# Reshaping an antibody against the ClpXP specificity-enhancing factor

A tyrosine sits on a strand of the ClpXP protease specificity-enhancing factor, among charged neighbours and near a patch of valines and isoleucines. The starting antibody Fv reaches across both surfaces. All structures here are computed, and each swap's effect is judged from a model's rating of the interface, with nothing measured.

Target: MDKKKPYLIKAIYDWCLNENTTPFLTVRLNGKSVVPIQFINEAEITLNISASATNGLSFNENDISFKARFNGIEEYLSIDYIEITAIFSKEDGDGLLFEVNTNNESSKQNSYKNSHLKVIK

Starting Fv: VH: EVQLVESGGGLVQPGGSLRLSCAASGFDDDINVYHWVRQAPGKGLEWVASIIARPDVTYYADSVKGRFTISADTSKNTAYLQMNSLRAEDTAVYYCARAVRLKGQLLIAYWGQGTLVTVSS VL: DIQMTQSPSSLSASVGDRVTITCRASQSIDIGLAWYQQKPGKAPKLLIYSAKKLQSGVPSRFSGSRSGTDFTLTISSLQPEDFATYYCQQSYSNSSRTFGQGTKVEIK

The predicted pose of the binder on its target:
Amino acid sequence: MDKKKPYLIKAIYDWCLNENTTPFLTVRLNGKSVVPIQFINEAEITLNISASATNGLSFNENDISFKARFNGIEEYLSIDYIEITAIFSKEDGDGLLFEVNTNNESSKQNSYKNSHLKVIK
Amino acid sequence: EVQLVESGGGLVQPGGSLRLSCAASGFDDDINVYHWVRQAPGKGLEWVASIIARPDVTYYADSVKGRFTISADTSKNTAYLQMNSLRAEDTAVYYCARAVRLKGQLLIAYWGQGTLVTVSS
Amino acid sequence: DIQMTQSPSSLSASVGDRVTITCRASQSIDIGLAWYQQKPGKAPKLLIYSAKKLQSGVPSRFSGSRSGTDFTLTISSLQPEDFATYYCQQSYSNSSRTFGQGTKVEIK
């Protein structure tokens, strides 16, 4: 994992808080994150990690952990940084994209670096 | 190499209290999710309590709610079960267990050897 | 709370037999079902998670299946070391981790 990635995610998160906007994460699930069981077979999910949508949010060494409600039930989540593909403001559309090295359509170009930084507008 | 060691079991009168400890060693993960599972002599397994120590989230079986309290000290790699208002039906071997992350789920996978609690009427 | 009803409570079988153990959940738990093996005097061991997925190091003669809220553990060819009690456990919700009552497998 790129060691700068957690810092960049935190920066965009803090920017969202300071602007009173809603931080969204996009996560490509590959078994490292802990999510509600109804999502474990999804290729990708988008999560609202704002203070109003989460309880006990913490940025840890290898993951973001928190509780959130799904269908009225509070669930524990752990989102591994390696699986985060984006963090952005819902309202502004601005943020950062992270490329995760997976064996996908672009795998013919797997010689490219594992993560690419891109601003979302 | 990983180890969970329970201690604090013993003989106690009904209505009494007892505190169990679970010392964890050899774990190189930061999951810090602990469970207590008990087994009465000749009976099946009964889940008692769980804690997710980051953030602190606790869950209890209905049979122990209001009487038992699970806690953890992650700096000491130790979980605890405070048992109050003990009853004869609480007599059991108490196993400490720790979760692993498997395919996006937290599953009970590591178990201690158990400590016997006897509540004698 | 989610109740897990396990059957049979016990069975006897010979080495080489196919053994089937059933567990029913009182409500939908999706694939959130684990199977544990416990030998006398020992702590339980995880065998299967997510209804069908085999834990690392578990022999391939163990398998799991699901039909709605009914879950099955199968041992395709029973071995002497498979003498144990087997438990299902719901792993759907973090708010409870209820176990079935257990099935004792005795080898003739």
């Amino acid at each position: 994992m790129d060691k700068k990635k957690p810092y960049l995610i935190k920066a965009i998160y803090d920017w969202c808080l300071n602007e009173n906007t809603t931080p969204f994460l996009t996560v490509r699930l590959n078994g490292k994150s802990v999510v509600p069981i109804q999502f474990i077979n999804e290729a990708e999910i988008t999560l609202n990690i704002s203070a109003s949508a989460t309880n006990g949010l913490s940025f840890n060494e290898n993951d973001i952990s928190f509780k959130a409600r799904f269908n009225g039930i509070e669930e524990y989540l752990s989102i591994d940084y390696i699986e985060i593909t984006a963090i952005f403001s819902k309202e502004d559309g601005d943020g950062l994209l992270f490329e995760v090295n997976t064996n996908n359509e672009s795998s013919k170009q797997n010689s490219y670096k594992n993560s690419h930084l891109k601003v979302i507008k | 190499e990983v180890q969970l060691v329970e201690s604090g079991g013993g003989l106690v009168q009904p209505g009494g209290s007892l505190r169990l400890s679970c010392a964890a060693s050899g774990f190189d993960d930061d999951i810090n999710v602990y469970h207590w599972v008990r087994q009465a002599p000749g009976k099946g397994l009964e889940w008692v309590a769980s804690i997710i120590a980051r953030p602190d989230v606790t869950y209890y079986a209905d049979s122990v709610k209001g009487r038992f309290t699970i806690s953890a000290d992650t700096s000491k790699n130790t979980a605890y079960l405070q048992m109050n208002s003990l009853r004869a039906e609480d007599t059991a071997v108490y196993y400490c267990a720790r979760a692993v992350r498997l395919k996006g789920q937290l599953l009970i996978a590591y178990w201690g050897q158990g400590t016997l609690v006897t509540v004698s009427s | 709370d989610i109740q897990m009803t396990q059957s049979p409570s016990s069975l006897s079988a010979s080495v080489g037999d196919r053994v089937t153990i059933t567990c029913r959940a009182s409500q939908s738990i999706d694939i959130g079902l684990a199977w544990y093996q416990q030998k006398p005097g020992k702590a339980p061991k995880l065998l299967i998670y997510s209804a069908k997925k085999l834990q690392s190091g578990v022999p391939s003669r163990f398998s799991g299946s699901r039909s709605g809220t009914d879950f099955t553990l199968t041992i395709s060819s029973l071995q002497p070391e498979d003498f144990a009690t087997y438990y299902c456990q719901q792993s759907y919700s973090n708010s409870s981790r209820t176990f079935g009552q257990g099935t004792k497998v005795e080898i003739k």

Antibody residues are marked HC (heavy chain) or LC (light chain) and numbered sequentially along each chain; unmarked residues are the target's. Each variant is compared with the parent sequence, the best design so far.

## HC I52D and LC D30Y

HC I52, in CDR-H2, rests against that tyrosine, Y76, while LC D30, in CDR-L1, grazes I37 and Q38. The pair brings a large predicted loss, and no reliable pose emerges. Putting a charge against the aromatic ring may be costly, though either swap could be responsible.

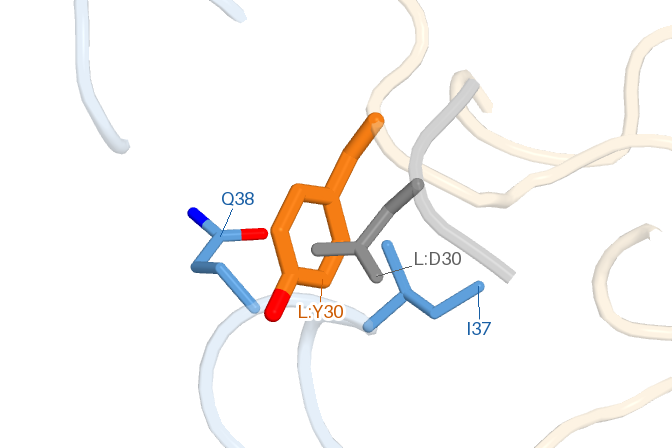
LC D30Y beside I37 and Q38, with the old side chain gray, the new one orange and target residues blue. Only one of the repeated predictions is pictured each time, with dashes for its possible hydrogen bonds; the text goes by what most predictions agree on, which may be fewer bonds.

## HC V57L

HC V57, in CDR-H2, leans on K67. Predicted binding is about the same with leucine, so valine stays. The longer side chain also reaches Y76, without evident benefit.

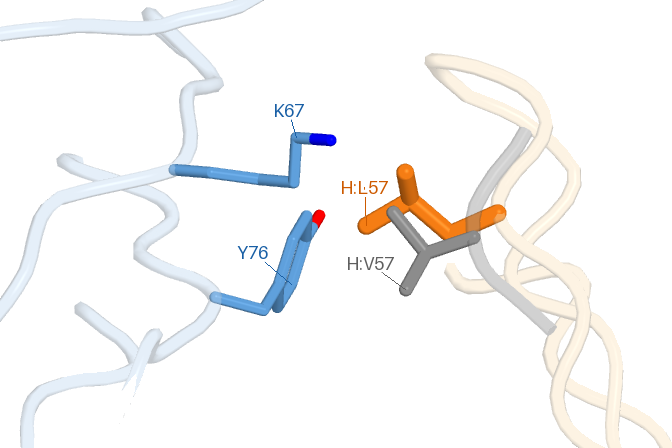
HC V57L with K67 and Y76.

## HC P55G

HC P55, in the same loop, only brushes G56, S65, K67 and Y76. Glycine gives a large predicted gain and joins the parent sequence. It makes little contact itself, but HC I31 now meets Y76, HC R54 hydrogen-bonds to Y76, and LC N94 bonds to E75. HC R54 gives up packing on N60, and HC L106 on Y76. Removing proline's rigid ring probably lets the loop settle differently.

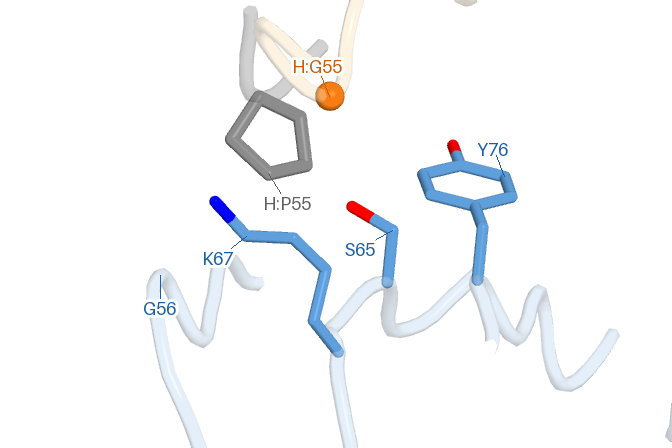
HC P55G with G56, S65, K67 and Y76.

## HC I31S and HC G104K

HC I31, in CDR-H1, lies against Y76, and HC G104, in CDR-H3, forms backbone hydrogen bonds with G31 and V35. Predicted binding is much weaker, with no dependable pose. Serine may forfeit the ring contact, or lysine may crowd the closely paired backbones.

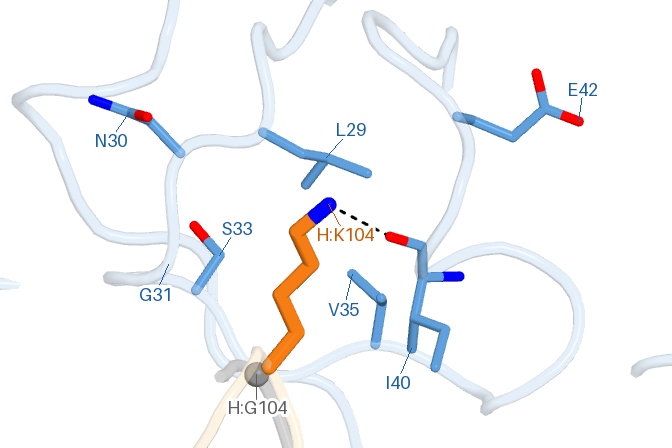
HC G104K near G31, S33 and V35.

## HC V57L and HC R101K

HC V57 touches K67, while HC R101, in CDR-H3, bonds to the K32 backbone and packs against K32 and V34. The result is a predicted gain, and both swaps are kept. Lysine preserves arginine's contacts, and leucine spans K67, E74 and Y76. Broader packing may help, but leucine was neutral on an earlier parent sequence and lysine is untested alone, so the credit stays unassigned.

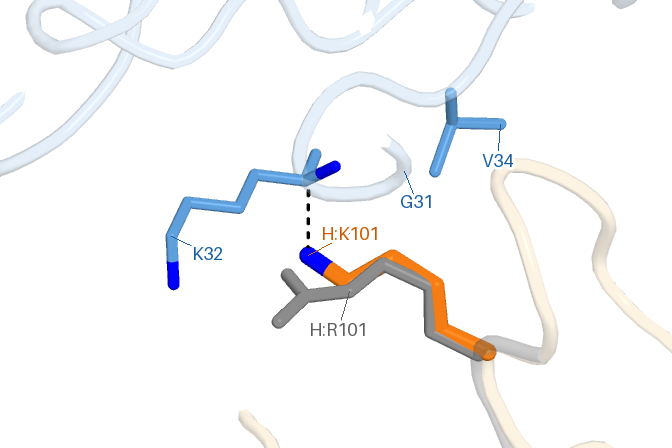
HC R101K with G31, K32 and V34.

## HC G55Q and LC I31S

The HC G55 backbone now bonds to K67, and LC I31, in CDR-L1, sits against I37. Predicted binding weakens. Glutamine bonds to G56 and S65 and touches Y76, but serine hardly reaches I37, LC N94 loses E75, and HC D30 approaches the like-charged D63. The new bonds apparently fail to offset these costs.

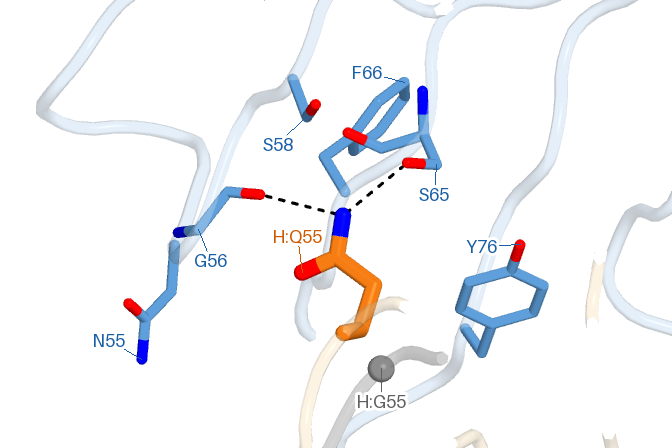
HC G55Q near G56, S65 and Y76.

## LC S93T

LC S93, in CDR-L3, skims I73. Threonine leaves predicted binding essentially unchanged and is not adopted. It only brushes I73 and E75, and LC N94's bond to E75 disappears at no apparent cost.

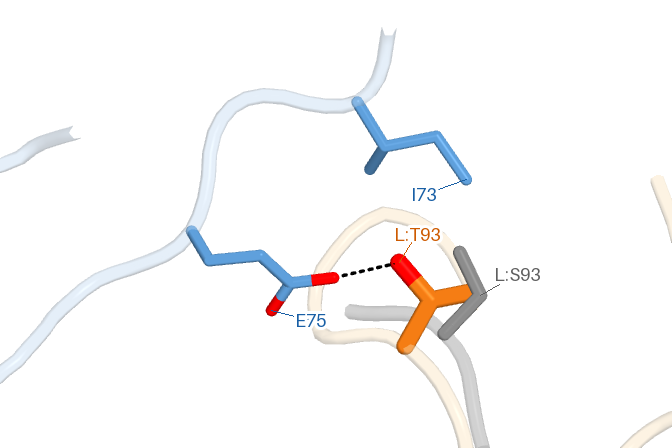
LC S93T with I73 and E75.

## LC S91Y and LC N94Q

In CDR-L3, LC S91 scarcely reaches I37, and LC N94 hydrogen-bonds to E75. Predicted binding is stronger, and the parent sequence takes both swaps. Tyrosine covers I37, while glutamine packs along E75 and Y76, bonding to E75 through its own backbone and also to the Y76 backbone. LC S93 and HC L57 engage E75 too, LC I31 moves from I37 to I40, and HC G104 loses V35. The larger side chains plausibly fill space on both surfaces, though their shares are unknown.

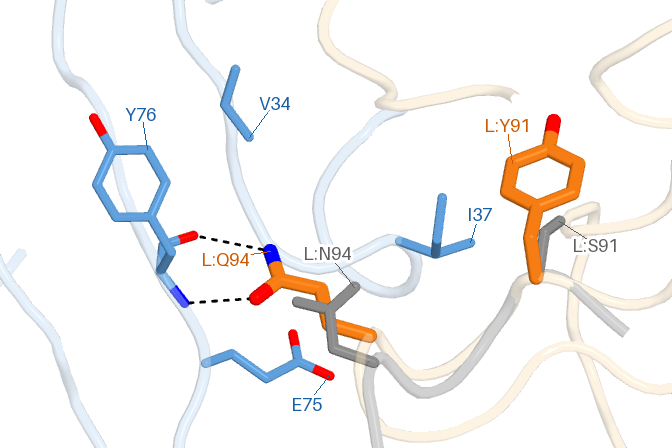
LC S91Y and LC N94Q with V34, I37, E75 and Y76.

## LC Y91K

LC Y91 lies against I37. Swapping it for lysine produces a predicted loss. Lysine finds no stable partner, and LC S93 and HC L57 let go of E75. An aromatic ring likely suits this nonpolar spot better than a flexible, charged chain.

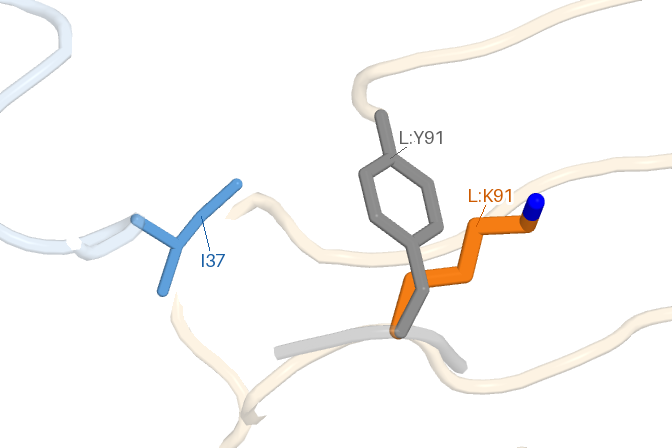
LC Y91K with I37.

## HC Q105T and LC S95A

HC Q105, in CDR-H3, contacts I37 and I40, while LC S95, in CDR-L3, grazes I73. Predicted binding holds level, and the parent sequence stands. Threonine keeps both isoleucine contacts and alanine still skims I73, suggesting that neither original polar group is essential.

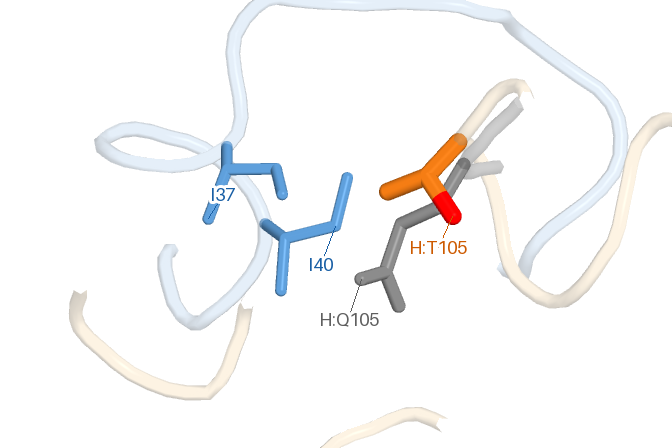
HC Q105T with I37 and I40.

## LC S93T alongside LC Y91 and LC Q94

In the present parent sequence, LC S93 hydrogen-bonds to E75. Threonine makes no appreciable predicted difference, so serine remains. The bond gives way to packing against I73, perhaps an even trade.

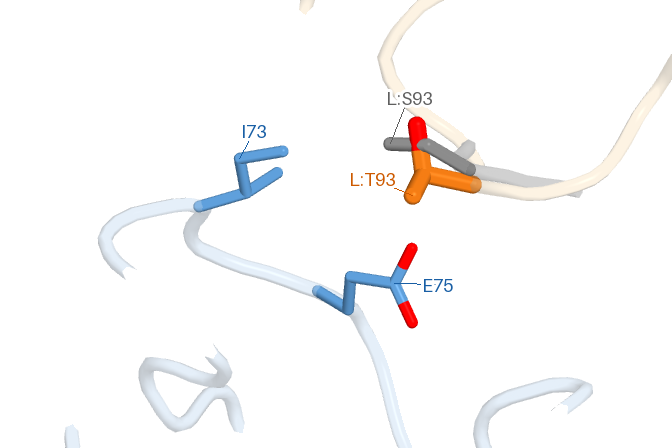
LC S93T with I73 and E75.

## HC K103R and HC L106S

In CDR-H3, HC K103 lightly touches G31 and I40, and HC L106 rests on V34. A large predicted loss follows. Arginine stays as peripheral as lysine, but serine has no lasting contact, and HC L57 and LC S93 lose their contacts with the glutamates. Uncovering V34 is the likelier cause, although the swaps are not separated.

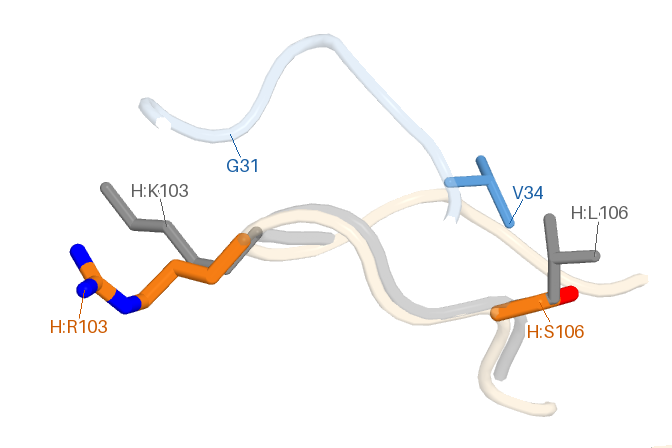
HC K103R and HC L106S with G31 and V34.

## HC L106T and LC G32N

HC L106 covers V34, and LC G32, in CDR-L1, just reaches I37. Predicted binding falls sharply. Neither new residue holds the target, LC Y91 and LC I31 leave their isoleucines, and CDR-H3's backbone bonding shifts from G31 to V35. Threonine may be too short and polar for V34, or asparagine may displace its neighbours.

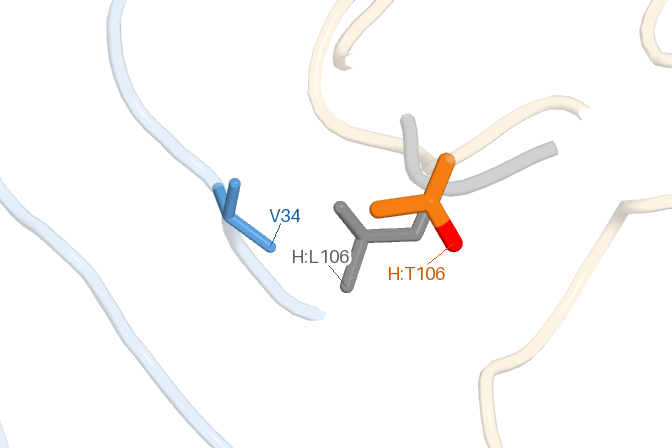
HC L106T with V34.

## HC G55W

HC G55 bonds to K67 through its backbone. With tryptophan there, predicted binding is far weaker. The ring packs against S65, K67 and Y76, but the backbone bond goes, HC I31 loses Y76, HC L57 loses E74, and LC S93 loses E75. Given the proline and glutamine results too, this loop seems to need glycine's small size or flexibility.

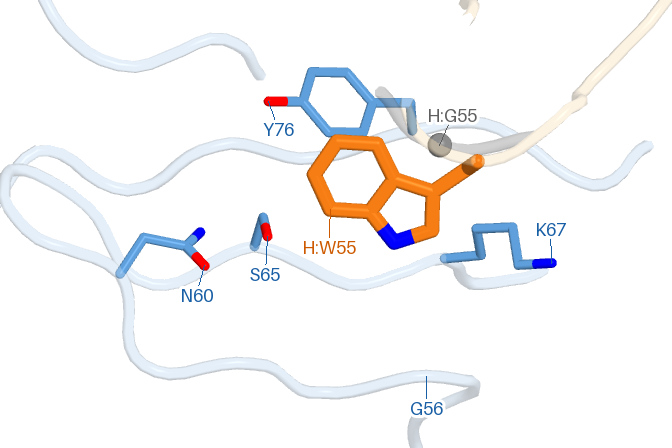
HC G55W near S65, K67 and Y76.

## HC G104F and LC Q94K

HC G104 pairs backbones with G31, while LC Q94 bonds to and packs along E75 and Y76. This variant shows a large predicted loss and no trustworthy pose. Phenylalanine may not fit against the target loop, and lysine, despite the acidic E75, may not reproduce glutamine's bonding.

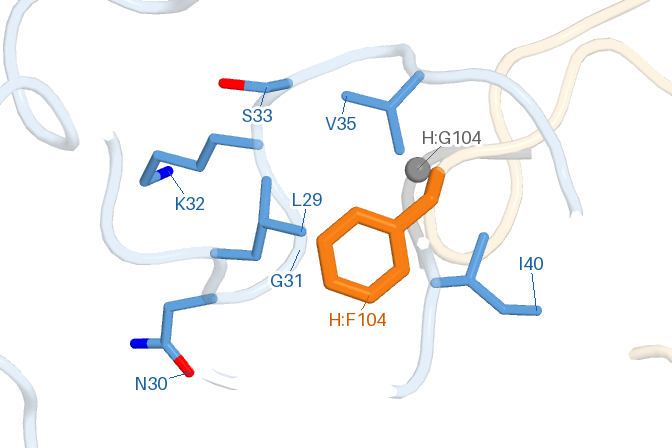
HC G104F near G31, K32 and V35.

## LC G32L and LC Q94Y

LC G32 is at the edge of I37, and LC Q94 runs along E75 and Y76. Predicted binding drops steeply. The pose is too uncertain for contacts to explain why, though both swaps add bulk that could crowd the interface.

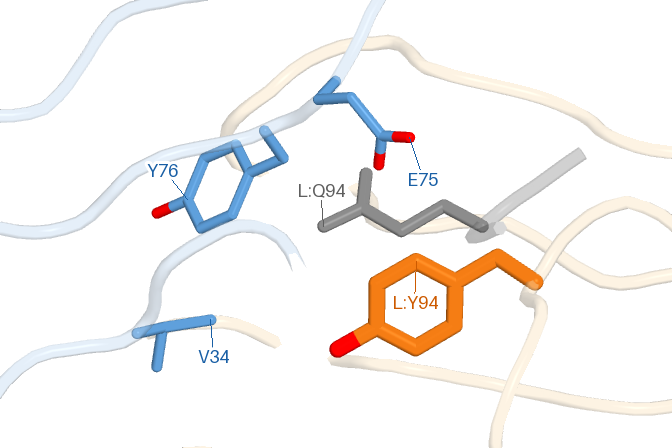
LC Q94Y with V34, E75 and Y76.

## LC G32V and LC S93K

LC G32 brushes I37, and LC S93 bonds to E75. The outcome is a large predicted loss. Valine packs against I37, but LC Y91 loses that contact, LC I31 leaves I40, and HC G104 loses G31. Lysine forms no lasting contact, even with E75 nearby. Asparagine at LC 32 accompanied the same neighbouring losses, hinting that a side chain here gets in the way.

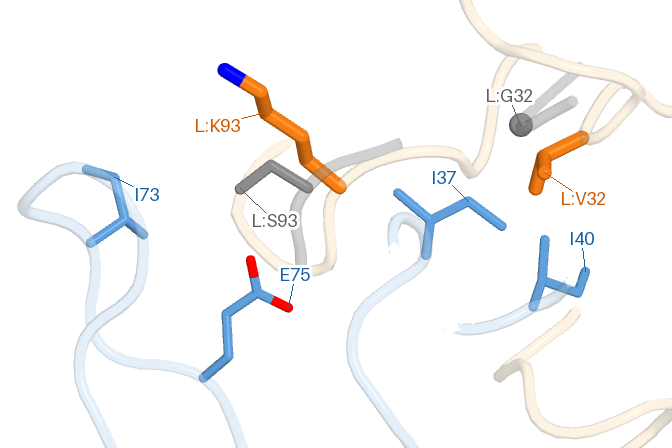
LC G32V and LC S93K with I37, I40, I73 and E75.

## The resulting design

The best design carries HC P55G, HC V57L, HC R101K, LC S91Y and LC N94Q. Its interface is confidently modelled, and predicted binding is much stronger than at the start.

Final Fv: VH: EVQLVESGGGLVQPGGSLRLSCAASGFDDDINVYHWVRQAPGKGLEWVASIIARGDLTYYADSVKGRFTISADTSKNTAYLQMNSLRAEDTAVYYCARAVKLKGQLLIAYWGQGTLVTVSS VL: DIQMTQSPSSLSASVGDRVTITCRASQSIDIGLAWYQQKPGKAPKLLIYSAKKLQSGVPSRFSGSRSGTDFTLTISSLQPEDFATYYCQQYYSQSSRTFGQGTKVEIK

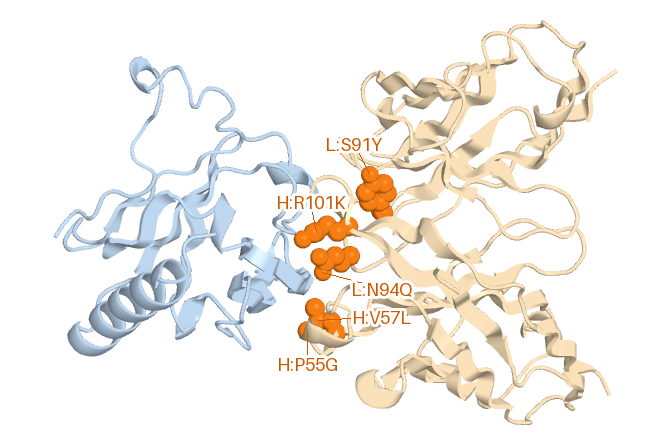
The final complex, with the target pale blue, the antibody pale orange and changed side chains as orange spheres.

## What this target wants

On the strands, the predictions favor nonpolar side chains around Y76, supplied by HC I31, HC I52 and HC L57. Polar partners complete that surface: HC R54 for D63 and Y76, HC Y59 for the E74 backbone, and LC Q94 for E75 and Y76. Serine or threonine serves at LC 93.

On the neighbouring patch, they favor leucine at HC 106 over V34, tyrosine at LC 91 beside LC Y92 over I37, and LC I31 against I40. HC 105 accepts glutamine or threonine, and a long side chain such as lysine at HC 101 reaches the K32 backbone.

Glycine is favored at HC 55, and probably at HC 104 and LC 32, where the evidence comes only from paired swaps. The predictions argue against adding bulk at these glycines, replacing nonpolar contacts with small polar or charged residues, and placing lysine in CDR-L3 merely because E75 is close.